Our target is an Hpt domain-containing protein from Sphingobacterium, taken here as this sequence: MKPYQIIDVDALEESMMNNKEIIKQMIPMYLGQGVQDFNDLENAVQAQNHAEIKAKAHHIKPTMQYLGATELRLKFQELEDAGANQEPFNAIKDLFVNIKKDFELAMAELKTYQESL

We start from this antibody Fv, its heavy and light chains each numbered sequentially: VH: DVQLQESGPSLVKPSQTLSLTCSVTGDSVGSILWSWIRKFPGNRLEYMGYVFFDEDEFYNPSLKSRISITRDTSKNQYYLDLNSVTTEDTATYYCANILLGYWGQGTLVTVSA VL: DIVLTQSPATLSVTPGNSVSLSCRASQSIFYSLHWYQQKSHESPRLLIKFTDELESGIPSRFSGSGSGTDFTLSINSVETEDFGMYFCQQIFNYHLTFGGGTKLEIK

Here is the predicted structure of the unmutated complex.
């Protein structure tokens, strides 16, 4: 059974010592911060600003770690590196489109998990 | 139940470092969202920062260059250091766990020459 | 930063009457809004989590409503013990912020 492909709910629950009260309060914060950071990153990509792409991709990685979204975190690391190395914007955009798909699934999975609480 | 108690000086001179300790007692001391909050004269509240999990610190951007929050898990203590204080840092300082609704009693710190 | 604007700054009420306190957010925070009470010489006390979830031990005369950017704390039939400061707080993102507060005082 694979209800969660991107996030790791077991790791998330263990990091909060399986405390339902803490988990219920943290999930909305992960959703709010995650969506805000991703919107900021999307704006940086659309503006074709390498320095902002690096900074905004860097900023979202902790939330991915808290969600146990290990592969997605690695993709954000790749995008951060692409900004730091000033890679062509076409390559950055292709990477971003792939990340966006996974990120939106991660947020949907997190909302599904929230509803199961 | 978890109990929090602030301790430290009540008077600090301008340009010095304000150092406070939060002692945590009770059943669980988890490493999540142990925070410092201050209340200014005139009743405005400000989150100063908090420790998230074991090592991630989130500081109010207005304080980021001056603030440090650390902990000693062996003593169940969290520490606030606020560098280069001015009279505008005069406030009542609270340690808190906002997720669980636990607050210390608060300690008034006056910054004055 | 998410700015929370509370109004009115001061609200005078006769015990027994009902009041509503407003908190407006500078952007949508969905339901991630808490309400605190602070009486003189006391620490803040959590009243309501996530807009409308009454905290254990809080009298049922307190209630919350709203969503997005507009939030209301209601106190039905104010009692003398209810006078003090009321703060809203957002927990939408990691940069937590408080509103400026509303002082509830006896008329």

Every structure and outcome we discuss is computed, and none is measured.

## Candidate 1: heavy 52 and 58

We begin in CDR-H2 with heavy Phe52Leu/Phe58Asp. Heavy Phe52 rests against target Met26, Tyr30 and Tyr66, while heavy Phe58 only grazes that same Tyr66. From what the model says, the pair likely diminishes binding greatly. No reliable pose emerges, so we have no new contacts to inspect. Removing both rings and adding a charge may be too much for this hydrophobic patch.

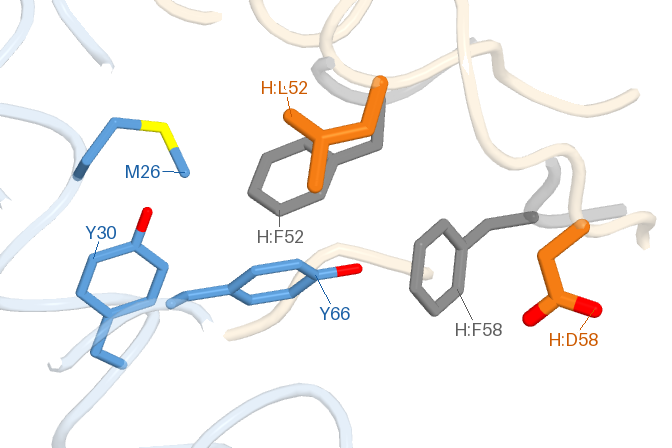
Heavy Phe52Leu/Phe58Asp is laid onto the baseline pose, with old side chains gray, new ones orange, and target Met26, Tyr30 and Tyr66 blue. Only one of the repeated predictions is pictured each time, with dashes for its possible hydrogen bonds; the description keeps to bonds found in a majority of the models.

## Candidate 2: heavy 50 and 56

Next comes heavy Tyr50Gly/Asp56Pro. Heavy Tyr50 brushes target Met29, and heavy Asp56 lies against target Tyr66 and hydrogen-bonds to it. This variant is predicted to be strongly affinity-lowering, and the model cannot place it with confidence. Proline's side chain cannot supply that hydrogen bond, and either glycine or proline could disturb the loop's shape.

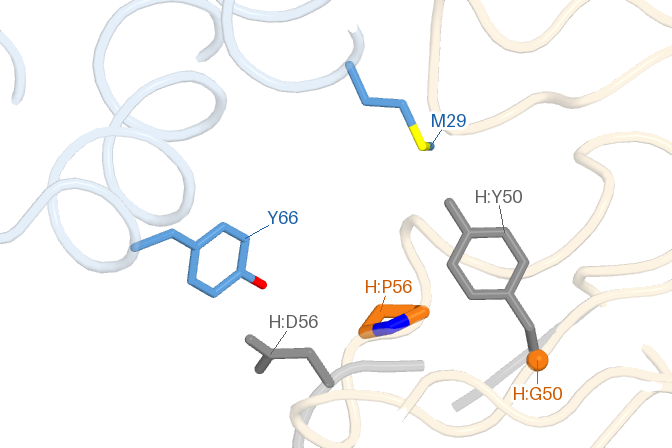
Heavy Tyr50Gly/Asp56Pro is laid onto the baseline pose beside target Met29 and Tyr66.

## Candidate 3: heavy 99 and light 93

Now take heavy Leu99Ala/light Asn93Asp. The leucine touches target Gln25 and Met26, with a backbone hydrogen bond to Gln25. The asparagine sits against target Gln33 and hydrogen-bonds to Gln36. Predicted binding worsens sharply, and the pose is uncertain. Alanine offers less nonpolar surface, and aspartate replaces a hydrogen-bond donor with a charge; either could be responsible.

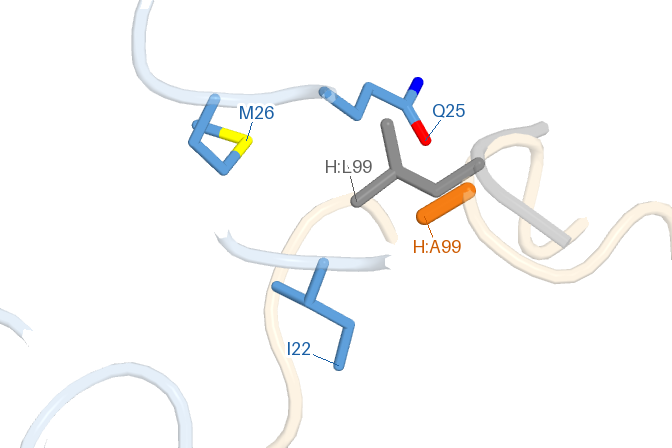
Heavy Leu99Ala appears with target Ile22, Gln25 and Met26.

## Candidate 4: heavy 58

Heavy Phe58His changes a ring that just reaches target Tyr66. When it enters the baseline, modelled binding is left essentially unchanged. The histidine does hydrogen-bond to that tyrosine, but perhaps the bond only repays the cost of taking polar groups out of water. We keep phenylalanine.

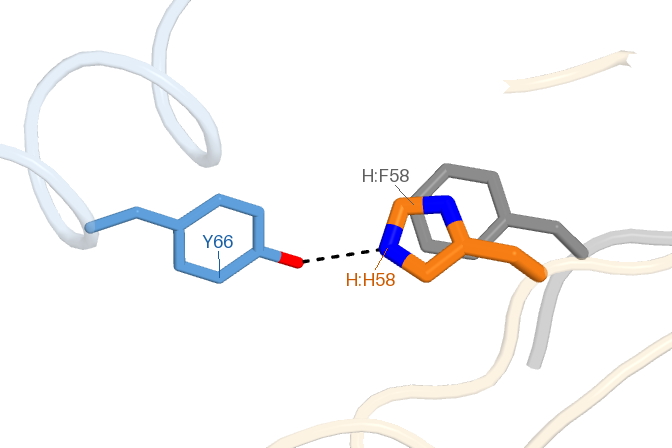
Heavy Phe58His appears beside target Tyr66.

## Candidate 5: heavy 52 and light 96

Here we have heavy Phe52Leu/light Leu96Gln. Recall that heavy Phe52 meets target Met26, Tyr30 and Tyr66; light Leu96 skims target Met29. The model says these changes likely diminish binding severely, and it finds no dependable pose. A polar amide may be unwelcome near methionine, though we cannot separate the two changes.

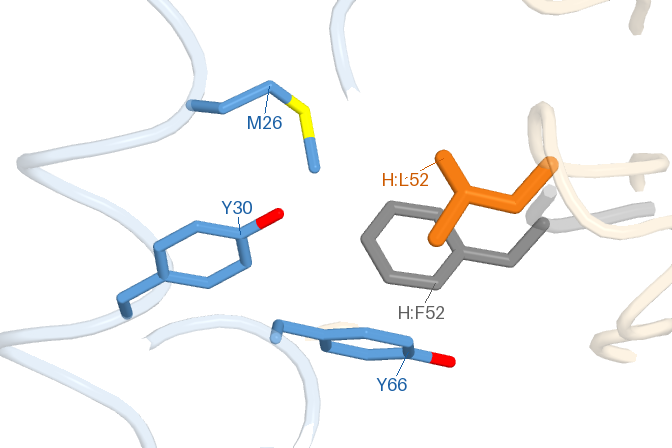
Heavy Phe52Leu is shown with target Met26, Tyr30 and Tyr66.

## Candidate 6: heavy 52 and light 32

Heavy Phe52Leu/light Ser32Tyr pairs the same heavy change with one in CDR-L1, where the serine hardly reaches target Pro28. This variant is predicted to be affinity-enhancing, and both changes join the baseline.

Heavy Leu52 keeps target Met26 and Tyr66 but lets go of Tyr30. Light Tyr32 lies against target Pro28 and hydrogen-bonds to Gln114, and light Ile91 gains contact with target Gln25. Aromatic rings sit well against proline, so the tyrosine is a plausible source of the gain, although it is never tested alone. Notice, too, that leucine at heavy 52 is tolerated here, so its earlier losses seem to depend on its company.

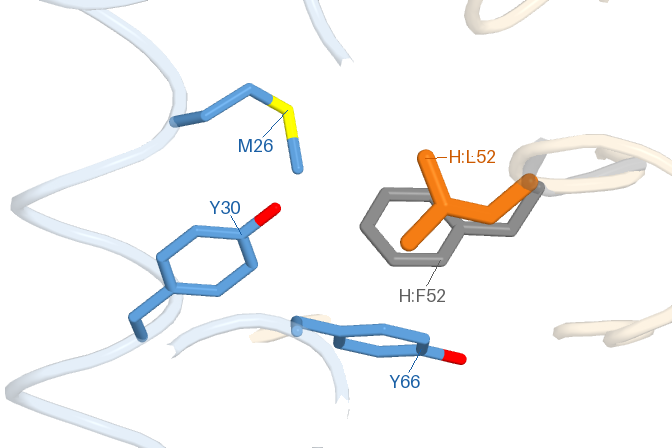
Target Met26, Tyr30 and Tyr66 are drawn around heavy Phe52Leu.

## Candidate 7: light 31 and 93

Consider light Tyr31His/Asn93Ser. The tyrosine is in glancing contact with target Gln114, and the asparagine engages target Gln33 and Gln36. Computed binding worsens by a wide margin, with no trustworthy pose. Serine may be too short to keep the hydrogen bond to Gln36, but the histidine could contribute as well.

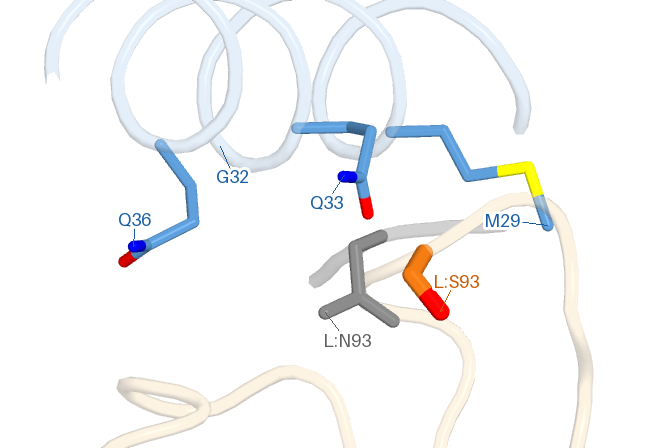
Light Asn93Ser appears with target Met29, Gly32, Gln33 and Gln36.

## Candidate 8: light 31 and 91

Light Tyr31Asp/Ile91Val changes the same tyrosine near target Gln114, plus an isoleucine that leans on target Gln25 and Met29. When these enter the baseline, predicted binding is weakened.

Light Asp31 finds no lasting contact, and light Val91 only grazes target Pro28 and Met29. Light Tyr32 loses its hydrogen bond to target Gln114, although light Phe92 gains one, backbone to backbone, with target Gln33. One reading is that valine leaves the site underfilled.

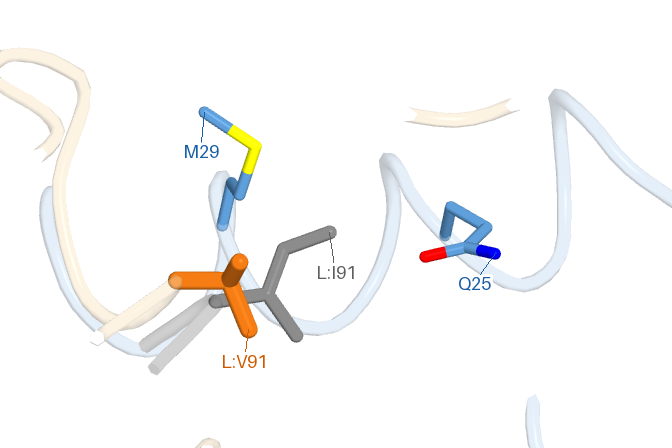
Light Ile91Val is shown beside target Gln25 and Met29.

## Candidate 9: heavy 33 and 52

In heavy Leu33Tyr/Leu52Tyr, both outgoing leucines touch target Met26, and heavy Leu52 also meets target Tyr66. According to the model, the pair likely diminishes binding drastically. Without a convincing pose, we can only suspect that two bulky, hydroxyl-bearing rings crowd the space around that methionine.

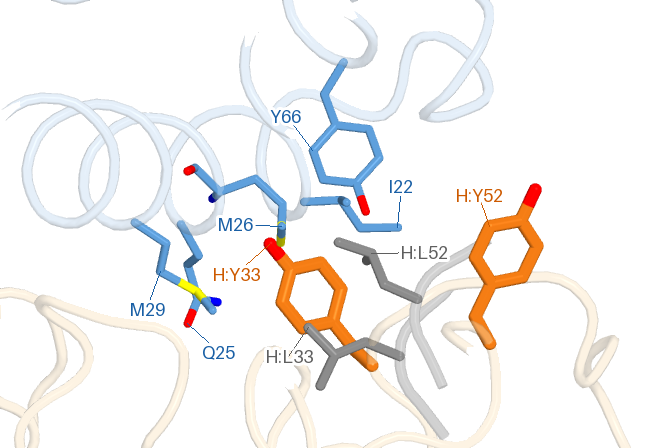
Heavy Leu33Tyr/Leu52Tyr is laid onto the baseline pose with target Ile22, Gln25, Met26, Met29 and Tyr66.

## Candidate 10: light 91

Light Ile91Phe changes only the isoleucine that rests on target Gln25 and Met29. The prediction marks this variant as affinity-enhancing, and it becomes our baseline.

The phenylalanine keeps those contacts and adds target Pro28, while heavy Phe53 picks up target Met16. With a single change, we can assign the credit. The larger ring probably covers this stretch of helix more fully, which also fits valine's poorer showing.

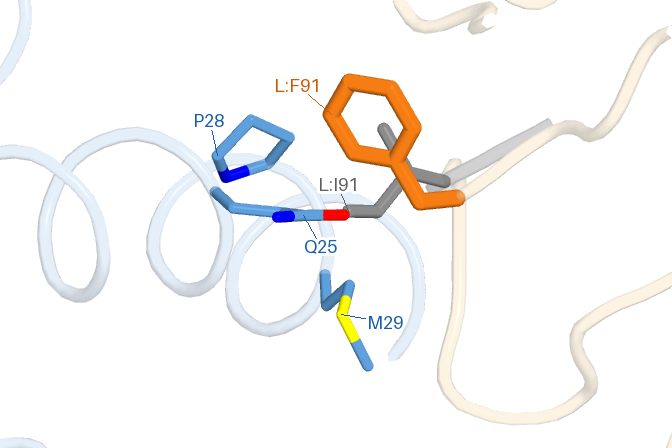
Light Ile91Phe appears with target Gln25, Pro28 and Met29.

## Candidate 11: light 94

Further along CDR-L3 comes light Tyr94Met. The tyrosine nestles among target Met29, Tyr30, Gln33 and Tyr66, hydrogen-bonding to Thr63 and, through its backbone, to Gln33. Modelled binding worsens greatly.

Methionine keeps the backbone bond and touches target Met26, Met29, Tyr30 and Gln33, but loses Tyr66 and Thr63. Heavy Ile32 and Leu33 gain target Met26, and heavy Ile32 leaves target Met16. Apparently, flexible hydrophobic bulk cannot replace the ring and its hydroxyl.

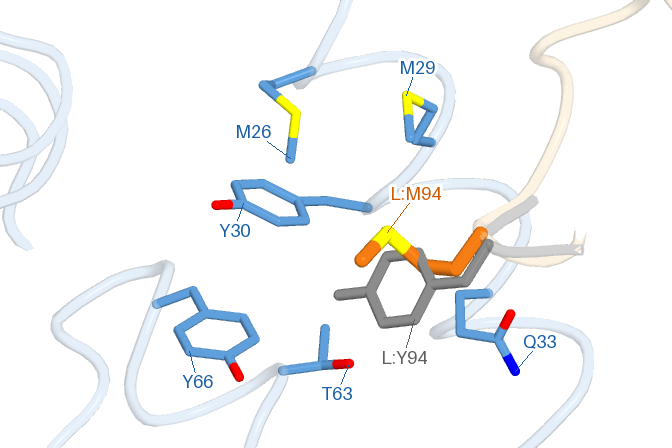
Light Tyr94Met is shown among target Met26, Met29, Tyr30, Gln33, Thr63 and Tyr66.

## Candidate 12: heavy 31

Heavy Ser31Asn alters a CDR-H1 residue that brushes target Met17. When it is introduced, binding is expected to stay essentially unchanged. The asparagine makes no persistent contact, suggesting that little is at stake here. The baseline keeps serine.

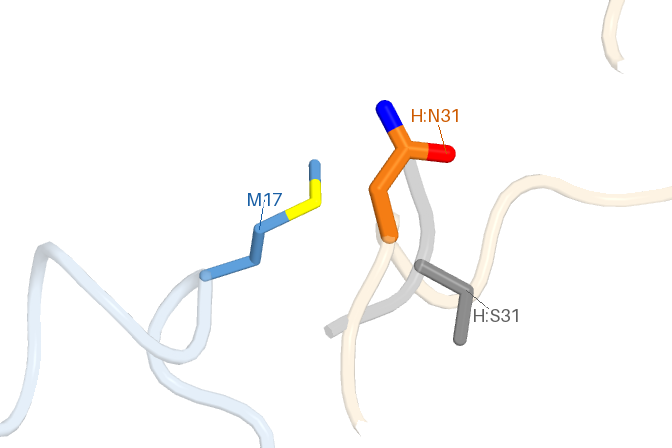
Heavy Ser31Asn appears with target Met17.

## Candidate 13: light 94

Light Tyr94His returns to the tyrosine that spans target Met29, Tyr30, Gln33, Thr63 and Tyr66. By the model's account, this change likely diminishes binding severely, and no clear pose results. Histidine is aromatic and can hydrogen-bond, but it is shorter and more polar. Taken with methionine, it suggests that the site needs tyrosine's combination of ring, reach and hydroxyl.

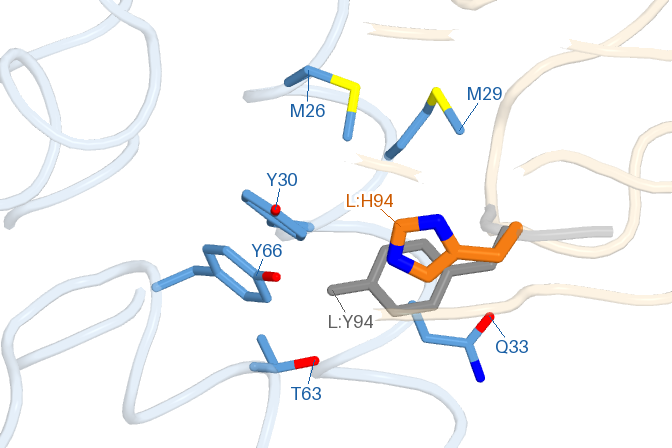
Light Tyr94His is drawn with target Met26, Met29, Tyr30, Gln33, Thr63 and Tyr66.

## Candidate 14: heavy 30 and light 93

Now look at heavy Gly30Arg/light Asn93Ser. The glycine scarcely meets target Met17, while the asparagine touches target Gln33 and bonds to Gln36. This variant is computed to be strongly affinity-lowering, and its placement is unreliable. Serine's second appearance in a large loss casts suspicion on it, though replacing glycine with arginine could also strain CDR-H1.

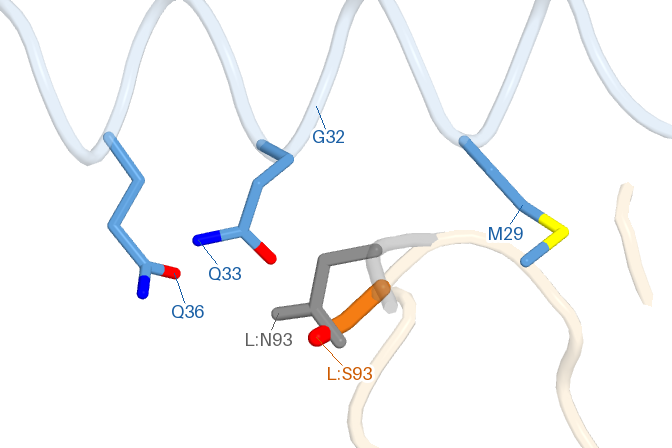
Light Asn93Ser is laid onto the baseline pose near target Met29, Gly32, Gln33 and Gln36.

## Candidate 15: light 34 and 93

Light His34Thr/Asn93Thr changes a histidine that touches and hydrogen-bonds to target Gln25, along with the asparagine at target Gln33 and Gln36. Predicted binding worsens sharply.

Light Thr34 has no stable contact, and light Thr93 keeps target Gln33 without the bond to Gln36. Across the interface, heavy Leu52 and Asp56 lose target Tyr66, while heavy Phe58 gains it and heavy Leu33 gains target Ile22. The threonines probably cannot reach their hydrogen-bond partners, and the whole Fv may shift as a result.

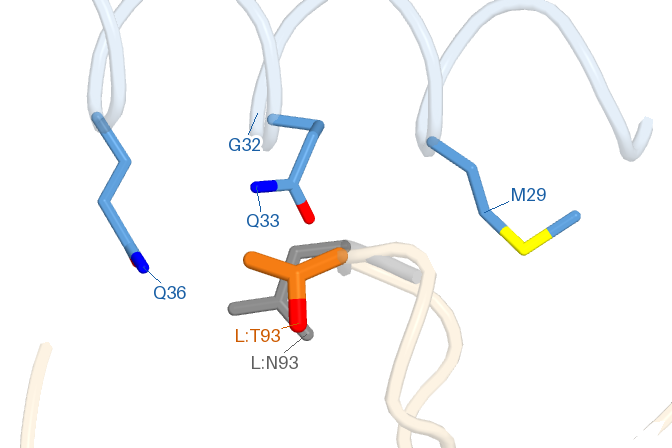
Light Asn93Thr appears with target Met29, Gly32, Gln33 and Gln36.

## Candidate 16: heavy 50 and light 93

Heavy Tyr50Arg/light Asn93Tyr replaces a tyrosine that skims target Met29 and the asparagine that bonds to target Gln36. When both enter the baseline, modelled binding is greatly weakened. The pose is too uncertain to tell us why. A charge beside methionine and a large ring in a small amide's place are both plausible problems.

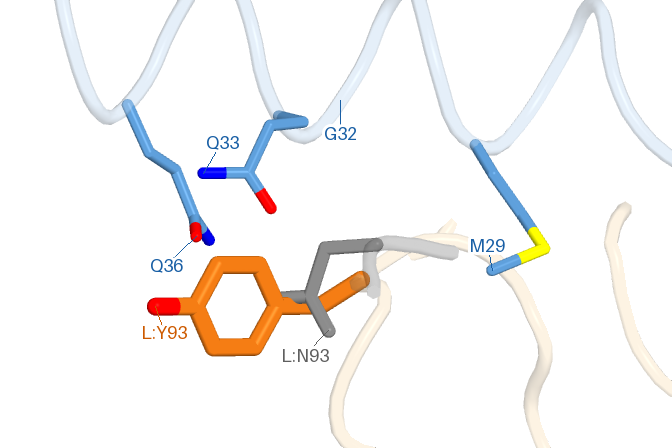
Light Asn93Tyr is shown with target Met29, Gly32, Gln33 and Gln36.

## Candidate 17: heavy 99 and light 32

We turn to heavy Leu99Ser/light Tyr32Ile. In this baseline, the leucine contacts target Ile22, Gln25 and Met26; the tyrosine covers target Pro28 and bonds to Gln114. From what the model says, the pair likely diminishes binding.

Heavy Ser99 retains only target Gln25. Light Ile32 keeps target Pro28, but the Gln114 bond passes to light Tyr31, and light Phe50 leaves target Gln25. Thinner packing may explain the decline, with either change contributing.

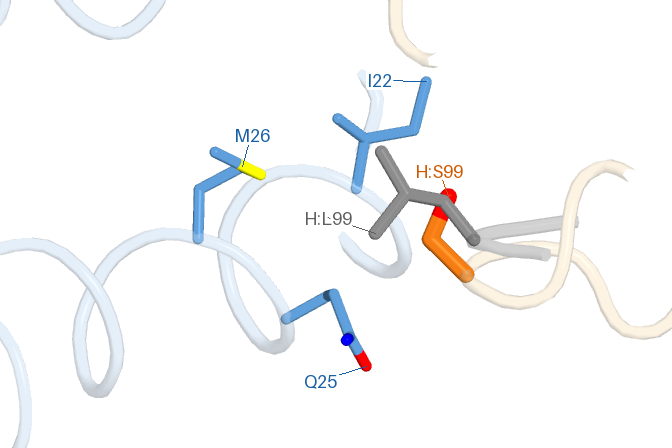
Heavy Leu99Ser appears beside target Ile22, Gln25 and Met26.

## Candidate 18: heavy 99 and light 92

Heavy Leu99Thr/light Phe92Gly changes that leucine on target Ile22, Gln25 and Met26, plus a phenylalanine lying over target Gly32. This variant is predicted to be affinity-enhancing, and we carry both changes forward.

Heavy Thr99 touches target Glu21, Ile22 and Gln25, while light Gly92 only grazes target Pro28, Met29, Gly32 and Gln33. Heavy Leu33 takes over target Met26 from heavy Leu52, heavy Tyr50 settles against target Met29, and light Phe50 loses target Gln25. These contacts don't clearly explain the gain. Threonine's methyl group may preserve packing that serine cannot, or the smaller residues may let the Fv seat better.

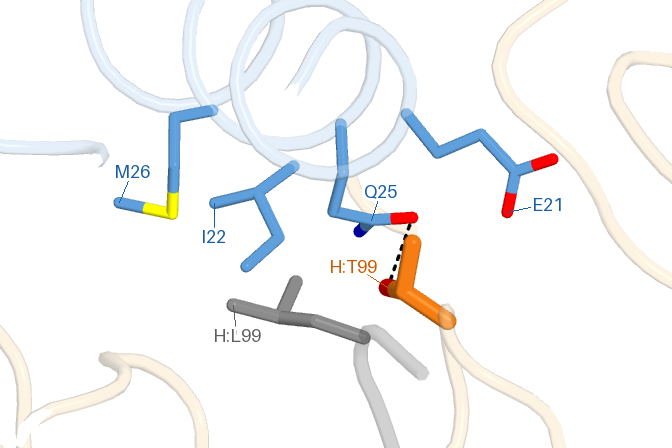
Heavy Leu99Thr is drawn with target Glu21, Ile22, Gln25 and Met26.

## What the predictions favor

Candidate 18 is our best design, with predicted binding far better than the start's. It carries heavy Phe52Leu/Leu99Thr and light Ser32Tyr/Ile91Phe/Phe92Gly, and its interface is modelled with confidence.

Here is its sequence: VH: DVQLQESGPSLVKPSQTLSLTCSVTGDSVGSILWSWIRKFPGNRLEYMGYVLFDEDEFYNPSLKSRISITRDTSKNQYYLDLNSVTTEDTATYYCANITLGYWGQGTLVTVSA VL: DIVLTQSPATLSVTPGNSVSLSCRASQSIFYYLHWYQQKSHESPRLLIKFTDELESGIPSRFSGSGSGTDFTLSINSVETEDFGMYFCQQFGNYHLTFGGGTKLEIK

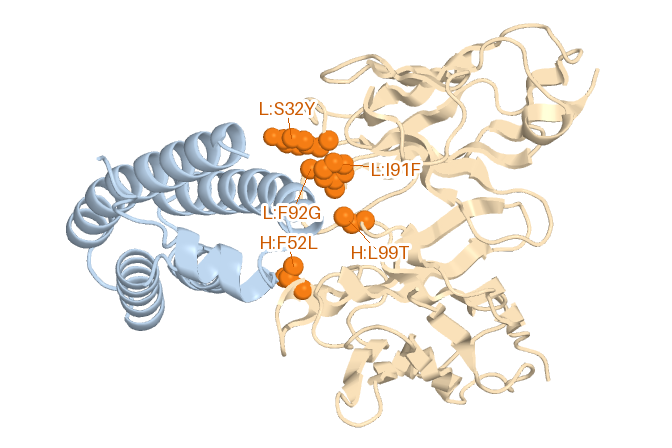
The whole final complex shows the target in pale blue, the binder in pale orange, and side chains that differ from the start as orange spheres.

So what does this target want? The predictions favor aromatic cover over its helical surface around Gln25, Pro28 and Met29, anchored by hydrogen bonds. The clearest evidence, from single changes, supports phenylalanine at light 91 and tyrosine at light 94, which reaches target Thr63. Paired changes support tyrosine at light 32, against target Pro28 and Gln114, and asparagine at light 93, bonded to target Gln36. Light His34 bonds to target Gln25, and light Lys49, never varied, forms a salt bridge with target Glu21.

On the heavy side, the favored design uses hydrophobic Ile32 and Leu33 against target Met26, and gathers heavy Leu52, Phe53 and the hydrogen-bonding Asp56 around target Tyr66. Bigger is not always favored: threonine at heavy 99 and glycine at light 92 do well together.

The predictions argue most directly against replacing light Tyr94. With the caution that paired changes require, they also argue against replacing light Asn93, shrinking light 91, putting tyrosines at both heavy 33 and 52, or adding charge, glycine or proline at the CDR-H2 positions where they are tried.